A surface crowded with arginine, aspartate and glutamate is awkward to bind, because every charge a binder covers gives up water and needs something in return. This site, on a stress protein from Actinomycetes, posed that problem across a mostly helical face and its neighbouring strand and loop, with a little alanine, isoleucine and methionine among the charges. The binder was an antibody Fv. All structures here were modelled, and the effects on binding are estimates that no experiment has checked.

Target sequence: MIRNVVVGRVREGVPAEAIERGLQALRDLTVDGVDFRLVAGLDLGLREGGASFAITGDFVDEDAYRTYDLDAEHNRIRAEMFAPISEIILRVQFRLPD

Starting Fv: VH: EVQLQQSGPELVKPGASVKMSCKASGYSLNNKDMHWVKQKPGQGLEWIGYIDLETGDIKYNEKFKGKATLTSDKSSSTAYMELSSLTSEDSAVYYCARQYVMRYWGQGTLVTVSA VL: DIVMTQSPATLSVTPGDRVSLSCRASQSVISYLHWYRQKSHESPRLLIKYARLLHSGIPSRFSGSGSGSDFTLSINSVEPEDVGVYYCQNTLSFPFTFGSGTKLEIK

Co-folded model of the target and the binder:
């Protein structure tokens, strides 16, 4: 099982509401032929200097992740809802223990 | 495919209450929100609120607080809406819909308030 | 509440016409604006999501444009089955308000 982790920081002045709606668009997303568990949220501010949001996605294998990553709706959400508001977006994919 | 089946039409008297249901079938892994929408005959659409079938979290349109009560049964994937103190203004078709972007809609429940 | 204003209220067209339906928000909704069509005696059907994304299964003659507070739904070449009422909806801020609708008719 592969976990995709996305951590982003938005530009100053971006309202939390705009971030949350982008996260909700990803929660609403389905990708044909791919089951995935997605969890996303705003940073809680428990520590100074943190990011703005995080997204995790769990995929059965690398092919499932690649199908998700190439999905047209997913990529429009990324390009239209996250890229314009974000200063930094970092991604990592790692293998979960069986 | 997600499908939403709503309870049948209701004919009720002013001052009464009515409770309708919306049963979800099919599967969405990452979103369990059920939204409710009102449409008076020949008129537009009005968002009532939502309930999360997984967590029970609720958000109401302020206009419908005190009129509508949203509940759910997680085990049966069923959402309920109760309308209280009915007047002729409550005569409408009531839809359930899934997700913030309402991709999946029920067939509607007609409520008629008549003396 | 964000007020969604649609125009025109009614649009009468000939099959094959290109049409544009307007939706204005009383304040910016960014791109959290969706379009639905409701045929007579049917539930609404999602057409366009997030201002510009065509929903799966919707014919390519439909398109959406705009951002912020001014949005347009376009039908490149109207077909008889496109008759119905078209609604826009805000999902940036609660309550998730709908516009009053544009009724599309065939002459």
């Amino acid at each position: 099982m592969i976990r995709n982790v996305v951590v982003g920081r938005v530009r100053e002045g971006v309202p939390a509401e705009a971030i949350e709606r982008g996260l909700q668009a990803l929660r609403d997303l389905t990708v044909d032929g791919v089951d995935f568990r997605l969890v996303a949220g705003l940073d809680l501010g428990l520590r100074e200097g943190g990011a703005s949001f995080a997204i995790t996605g769990d995929f059965v294998d690398e092919d499932a992740y690649r199908t998700y990553d190439l999905d047209a709706e997913h990529n429009r959400i990324r390009a239209e809802m996250f890229a314009p508001i974000s200063e930094i977006i970092l991604r990592v994919q790692f293998r979960l223990p069986d | 495919e997600v499908q939403l089946q709503q309870s049948g039409p209701e004919l009720v008297k002013p001052g009464a209450s009515v409770k309708m249901s919306c049963k979800a079938s099919g599967y969405s892994l990452n979103n369990k929100d059920m939204h409710w929408v009102k449409q008076k005959p020949g008129q537009g659409l009005e968002w009532i609120g939502y309930i999360d079938l997984e967590t029970g979290d609720i958000k109401y349109n302020e206009k419908f607080k005190g009129k509508a009560t949203l509940t759910s049964d997680k085990s049966s994937s069923t959402a309920y809406m109760e309308l209280s103190s009915l007047t002729s203004e409550d005569s409408a078709v009531y839809y359930c819909a899934r997700q913030y972007v309402m991709r999946y809609w029920g067939q509607g429940t007609l409520v008629t308030v008549s003396a | 509440d964000i007020v969604m204003t649609q125009s025109p209220a009614t649009l009468s067209v000939t099959p094959g016409d290109r049409v544009s339906l307007s939706c204005r928000a009383s304040q910016s909704v960014i791109s959290y604006l969706h379009w639905y069509r409701q045929k007579s005696h049917e539930s609404p059907r999602l057409l366009i999501k997030y201002a510009r994304l065509l929903h799966s299964g919707i014919p390519s003659r439909f398109s959406g444009s705009g951002s912020g507070s001014d949005f347009t739904l376009s039908i490149n070449s109207v077909e008889p089955e496109d008759v119905g009422v078209y609604y826009c909806q805000n999902t940036l801020s609660f309550p998730f308000t709908f516009g009053s609708g544009t009724k599309l008719e065939i002459k």

Heavy- and light-chain residues carry H: and L:, target residues have no prefix, and numbering is sequential along each chain. Each variant was built on the incumbent, the best design so far, and compared with it.

The first variant was H:N31S in CDR-H1, where the asparagine lay against Asp28 and hydrogen-bonded to it. It came out ahead in the prediction and became the incumbent. Serine kept the bond and also touched Arg27. The shorter side chain probably let the loop sit closer, even though this brought H:Asp33 near the like charge of Asp28.

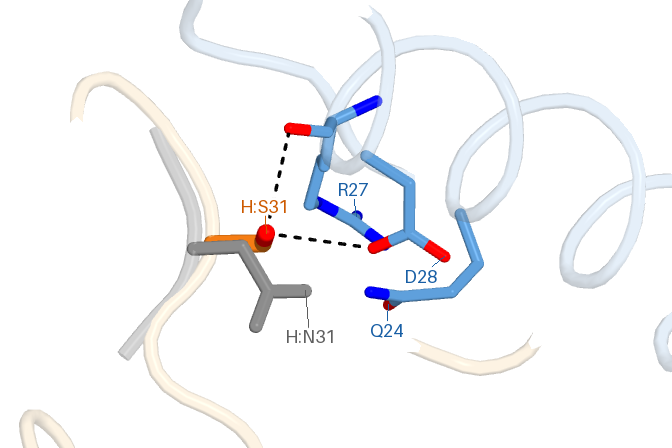
H:N31S beside Gln24, Arg27 and Asp28, with the old side chain gray, the new one orange and target residues blue. These views use one predicted model apiece and draw its polar contacts as dashes; a bond that most other predictions lack is treated as absent in the text.

H:Y100W changed a CDR-H3 tyrosine that rested on Arg21 and Gln24 and bonded to Asp28 through its backbone. Predicted affinity fell, and tyrosine stayed. Tryptophan made the same contacts, so they do not explain the loss, but its extra bulk found no new partner.

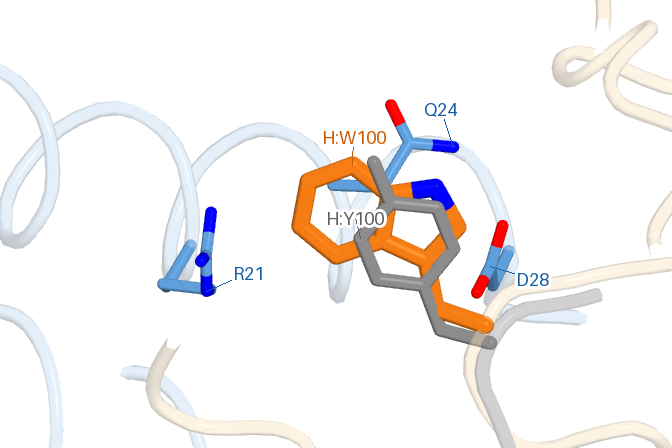
H:Y100W with Arg21, Gln24 and Asp28.

In CDR-L2, L:R52S replaced an arginine that formed a salt bridge with Glu80 while pressing against the similarly charged Arg76. The prediction hardly moved, and the incumbent remained. Serine hydrogen-bonded to Arg76, and H:Arg103 lost its bond to the Asp28 backbone. Relief from repulsion may have roughly paid for the missing salt bridge.

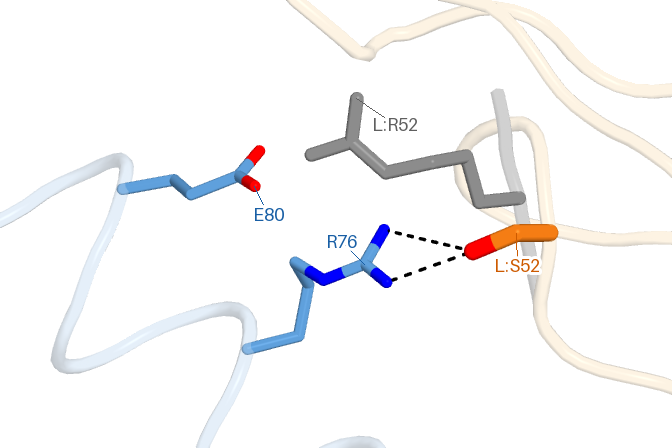
L:R52S with Arg76 and Glu80.

H:N30E altered a CDR-H1 asparagine that nestled against Arg27, Arg37 and Leu38 and hydrogen-bonded to the backbone of Phe36 and Leu38. This variant scored far below the incumbent, and its complex could not be modelled reliably. The nearby arginines might seem to invite an acid, but glutamate is longer and cannot donate a hydrogen bond, so it probably could not reproduce the amide's fit to the backbone.

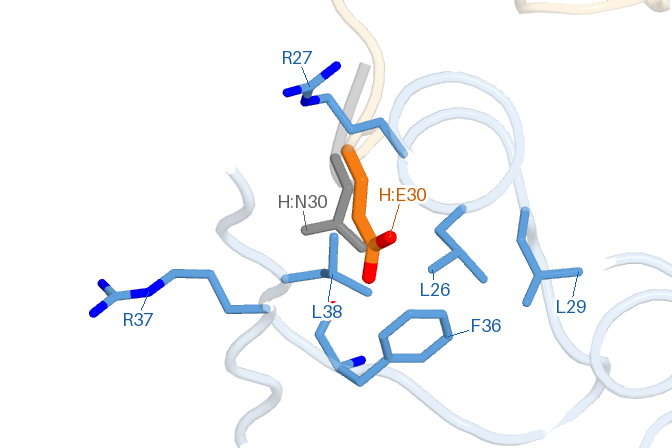
H:N30E overlaid on the incumbent's pose, near Arg27, Phe36, Arg37 and Leu38.

L:R52S+L:L53F again removed the arginine between Arg76 and Glu80, this time along with the adjacent leucine, which touched Glu73 and Arg76. Predicted affinity rose sharply, and both mutations were carried forward. L:Ser52 bonded to Arg76, while L:Phe53 spread across Glu73, Arg76 and Glu80. Elsewhere, H:Arg103 exchanged Asp28 and Glu73 for a bond to Thr30, L:Ser93 gained a bond to Glu17, and L:Ser31 lost one to Glu80. Since the serine alone had been neutral, the ring was the likely source of the gain, at least alongside serine. Long charged side chains have hydrocarbon stems that a flat ring can cover.

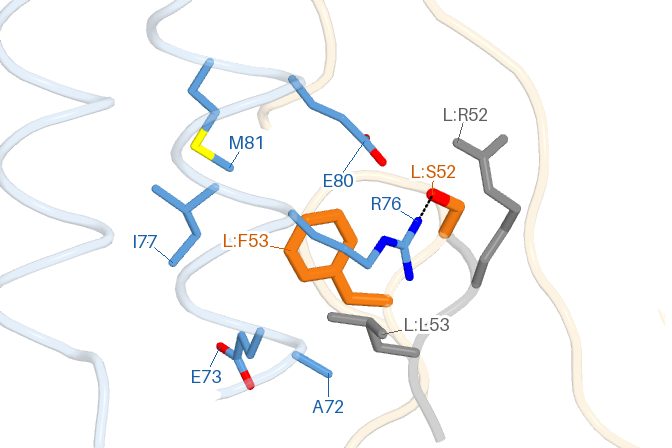
L:R52S+L:L53F with Glu73, Arg76, Ile77, Glu80 and Met81.

Next came L:L92S in CDR-L3, at a leucine whose contact was a backbone hydrogen bond to Arg21. It ranked much lower and was dropped. No dependable binding pose emerged. Serine has the same backbone atoms, which suggests that the leucine side chain helped to shape or seat the loop.

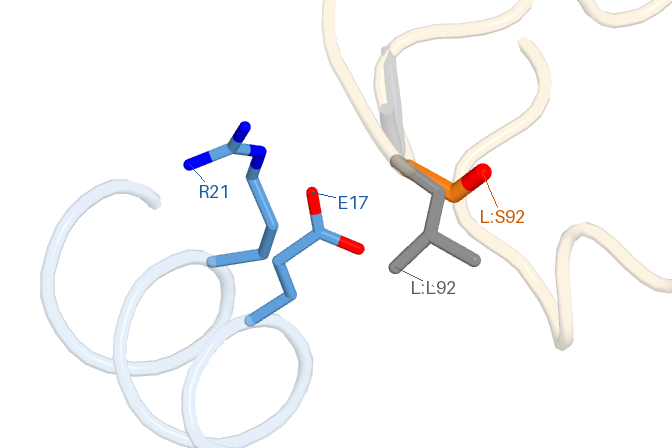
L:L92S overlaid on the incumbent's pose, with Glu17 and Arg21.

L:L92Y put an aromatic ring in place of the same leucine, with its backbone bond to Arg21. It came out far behind in the prediction. Tyrosine kept that bond and leaned on Arg21, and L:Tyr50 gained a backbone bond to Arg76. However, H:Tyr100 lost contact with Arg21, L:Tyr32 with Gly22, and L:Phe53 with Glu80. The ring may have disturbed its neighbours. Together with the serine result, this pointed to a need for leucine's particular size and shape.

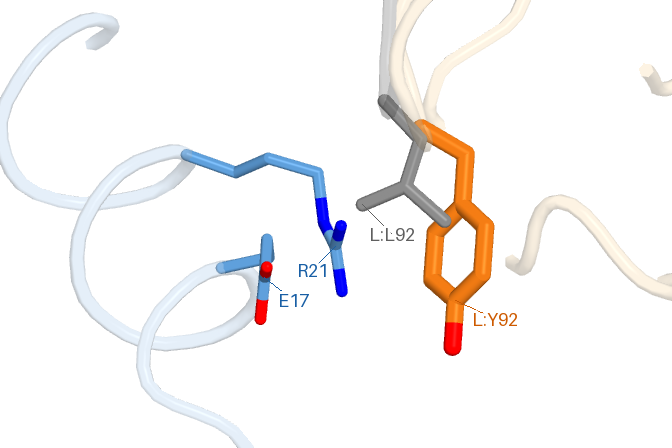
L:L92Y with Glu17 and Arg21.

L:F53Y added a hydroxyl to the ring covering Glu73, Arg76 and Glu80. Predicted affinity fell steeply, so phenylalanine was retained. Tyrosine kept the packing and added hydrogen bonds to Glu80 and the Arg76 backbone, while L:Phe96 lost touch with Arg21. The contacts do not readily explain so large a drop. Perhaps burying the hydroxyl cost more than its bonds returned.

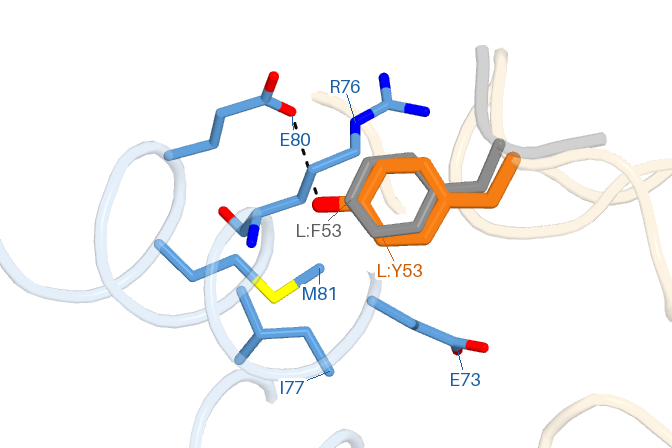
L:F53Y with Glu73, Arg76, Ile77, Glu80 and Met81.

L:S93G removed the CDR-L3 side chain that hydrogen-bonded to Glu17. The variant ranked level with the incumbent and was not adopted. Glycine only grazed Arg21, L:Ile30 picked up Ala18, and L:Phe96 slipped off Arg21. The bond to Glu17 was apparently worth little, or was offset by these shifts.

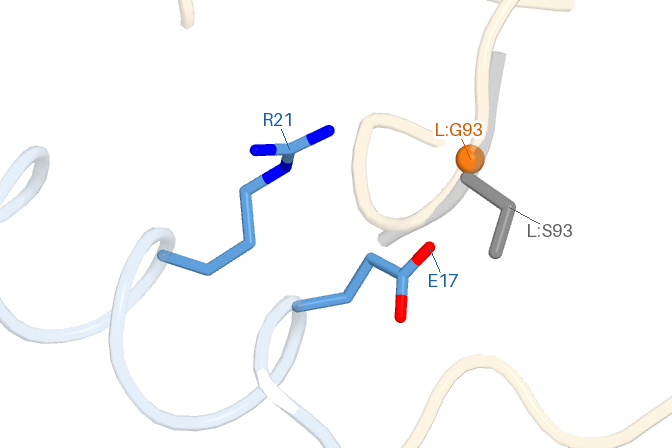
L:S93G with Glu17 and Arg21.

H:R103D+L:Y32N reversed the charge of a CDR-H3 arginine bonded to Thr30 and shrank a CDR-L1 tyrosine that lay on Arg21 and Met81 and bonded to the Gly22 backbone. The pair scored far below the incumbent, with no credible placement on the target. Aspartate may have been unwelcome near Asp28 and Glu73, and asparagine lacks tyrosine's reach and surface, but the two effects could not be separated.

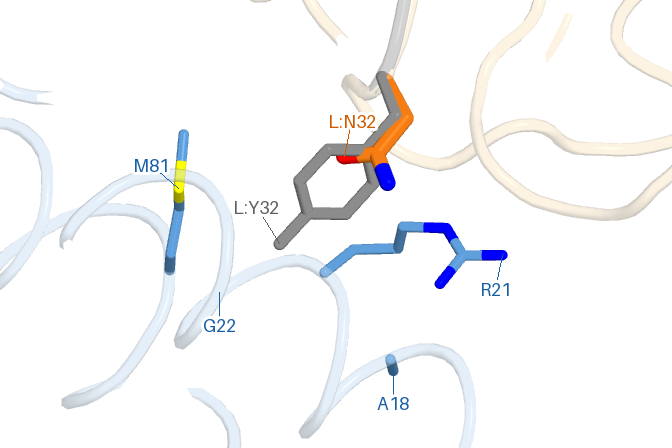
L:Y32N overlaid on the incumbent's pose, with Ala18, Arg21, Gly22 and Met81.

H:Q99H+L:S52Q changed a CDR-H3 glutamine that touched Asp28 and bonded to its backbone, together with the serine bonded to Arg76. The result ranked much lower, and both originals stayed. Here too the model could not settle on a binding mode. A rigid imidazole might miss the bond that flexible glutamine made, or the longer residue at L:52 might crowd L:Phe53, but neither was tested alone.

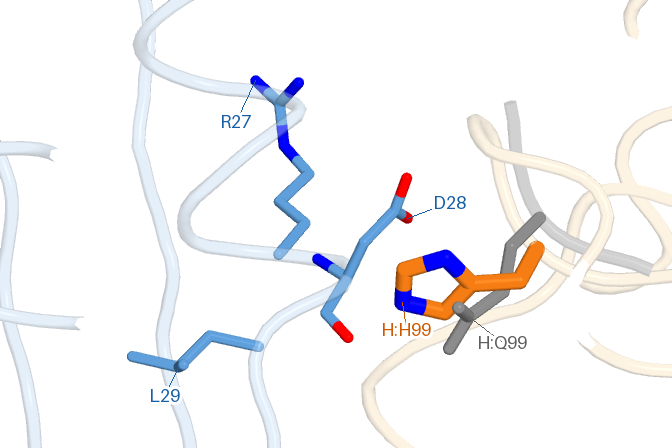
H:Q99H overlaid on the incumbent's pose, with Arg27, Asp28 and Leu29.

H:V101T swapped a methyl for a hydroxyl on a CDR-H3 valine that merely brushed Asp28. It scored above the incumbent and took its place. Threonine was just as peripheral, but H:Ser31 gained a bond to the Asp28 backbone, and the L:Ser52 backbone gained one to Arg76. The benefit seemed indirect, perhaps because a polar group of similar shape sat more comfortably beside the acid.

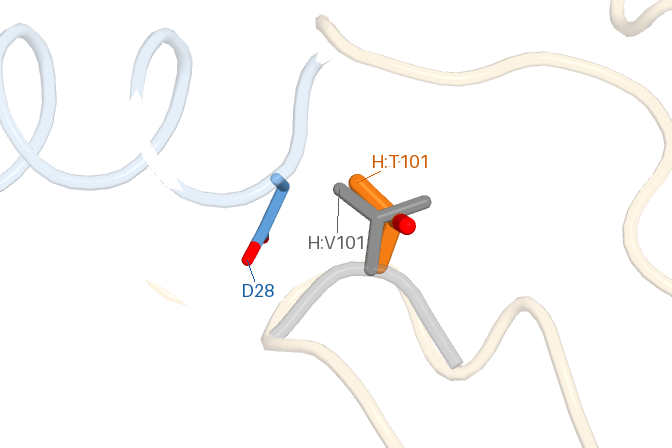
H:V101T with Asp28.

L:Y32F+L:F53L removed the hydroxyl from the tyrosine contacting Arg21, Gly22 and Met81, and returned the ring over Glu73, Arg76 and Glu80 to leucine. Predicted affinity fell a long way, and the pair was discarded. L:Phe32 kept its packing but lost the Gly22 bond, and L:Leu53 reached only Arg76. The bonds that had arrived with H:Thr101 also vanished. Reduced coverage at L:53 fitted the earlier results, though either mutation could have contributed.

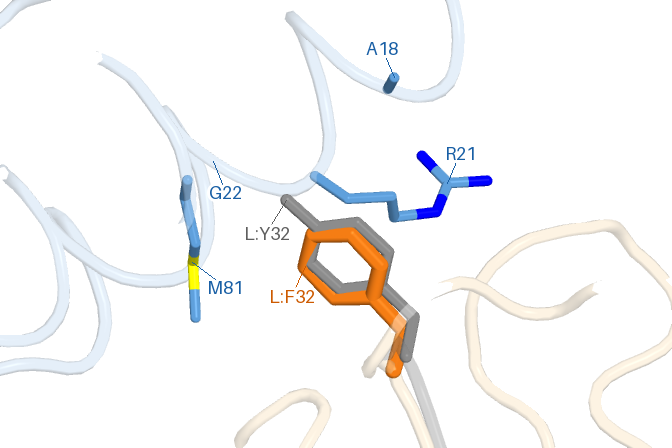
L:Y32F with Ala18, Arg21, Gly22 and Met81.

L:F53I changed only the phenylalanine spanning Glu73, Arg76 and Glu80. In the prediction it finished far behind. Isoleucine touched Arg76 alone, and although L:Phe94 met Arg21, contacts were lost between H:Leu29 and Asp35, L:Leu92 and Glu17, and the L:Ser52 backbone and Arg76. Hydrophobicity alone seemed insufficient, since a branched side chain could not span the patch as the flat ring did.

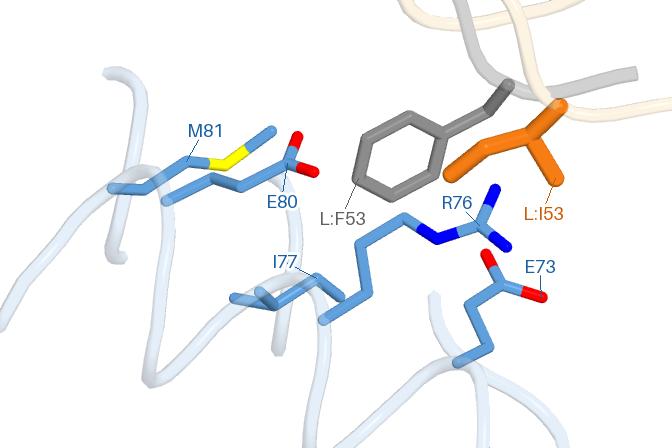
L:F53I with Glu73, Arg76, Ile77, Glu80 and Met81.

L:F96I replaced a CDR-L3 ring that rested against Arg21. The variant ranked lower, leaving the incumbent in place. Isoleucine made no lasting contact with the target, and H:Ser31 lost its bond to the Asp28 backbone. L:Phe94 came into contact with Arg21, but apparently could not replace the original ring, which may have offered a cation–π interaction.

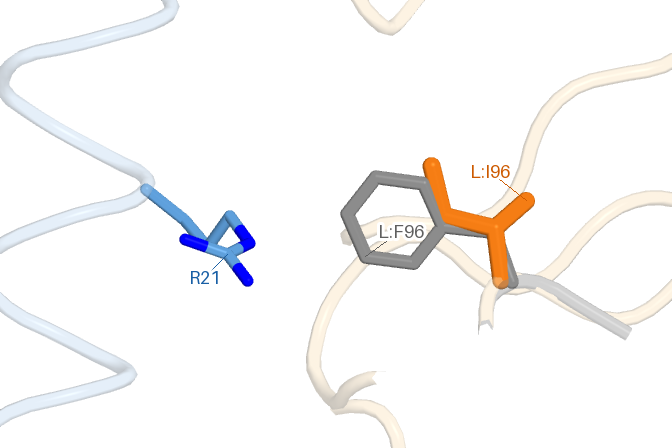
L:F96I with Arg21.

H:Y100H+L:F96Q changed both the tyrosine on Arg21 and Gln24 and the phenylalanine on Arg21. Predicted affinity dropped heavily, and neither was kept. Histidine retained Gln24 and the backbone bond to Asp28 but lost Arg21, while glutamine held no stable contact. L:Phe94 again touched Arg21. Stripping aromatic cover from that arginine was the likely cost, although each mutation's share was unknown.

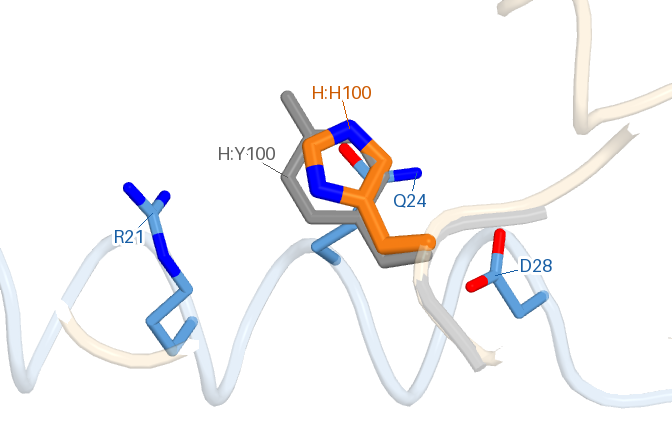
H:Y100H with Arg21, Gln24 and Asp28.

L:K49Y+L:L92D replaced a framework lysine salt-bridged to Glu73 and the leucine that now touched Glu17 as well as bonding to Arg21. This variant came out far behind in the prediction, without a trustworthy pose. Tyrosine could not form the salt bridge, and aspartate would have put a negative charge beside Glu17. Either might have been responsible, though the result agreed with the other substitutions of L:Leu92.

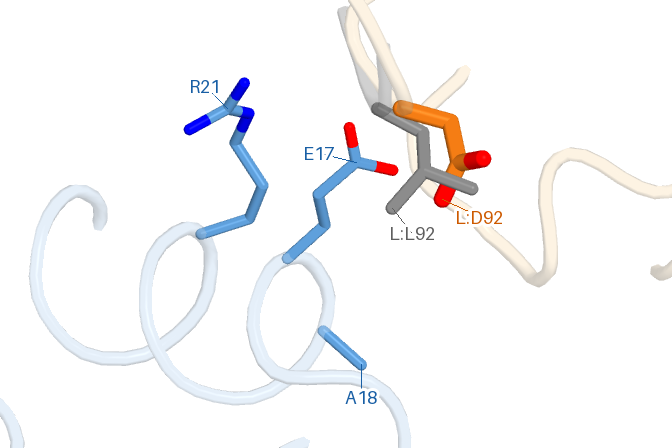
L:L92D overlaid on the incumbent's pose, with Glu17, Ala18 and Arg21.

The best design overall carried H:N31S+H:V101T+L:R52S+L:L53F. It ranked far above the starting Fv, and its interface was modelled with confidence.

Final Fv: VH: EVQLQQSGPELVKPGASVKMSCKASGYSLNSKDMHWVKQKPGQGLEWIGYIDLETGDIKYNEKFKGKATLTSDKSSSTAYMELSSLTSEDSAVYYCARQYTMRYWGQGTLVTVSA VL: DIVMTQSPATLSVTPGDRVSLSCRASQSVISYLHWYRQKSHESPRLLIKYASFLHSGIPSRFSGSGSGSDFTLSINSVEPEDVGVYYCQNTLSFPFTFGSGTKLEIK

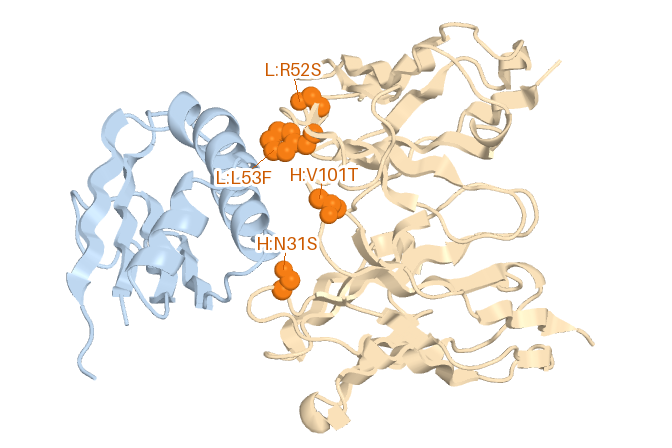
The final complex, with the target pale blue, the binder pale orange and the side chains that differ from the start as orange spheres.

Overall, the predictions favored aromatic cover for this target's long charged side chains. That meant phenylalanine at L:53 across Glu73, Arg76 and Glu80, and H:Tyr100, L:Tyr32 and L:Phe96 around Arg21, with leucine at L:92 holding its backbone bond to that arginine. Toward the strand and Asp28, they favored compact, neutral polar residues: asparagine at H:30 for the backbone of Phe36 and Leu38, serine at H:31, and threonine at H:101. Serine suited L:52 beside the phenylalanine, while L:93 tolerated glycine. H:Gln99, H:Arg103 and L:Lys49 made polar contacts that looked worth keeping, although they, like L:Tyr32, were only changed in pairs.

The predictions disfavored glutamate at H:30, tryptophan at H:100, aliphatic residues or tyrosine at L:53, loss of the ring at L:96, and every replacement tried at L:92. Extra bulk or extra hydrogen bonds did not guarantee a gain, and what the models preferred was a close fit that left the neighbouring contacts around Arg21 and Asp28 intact.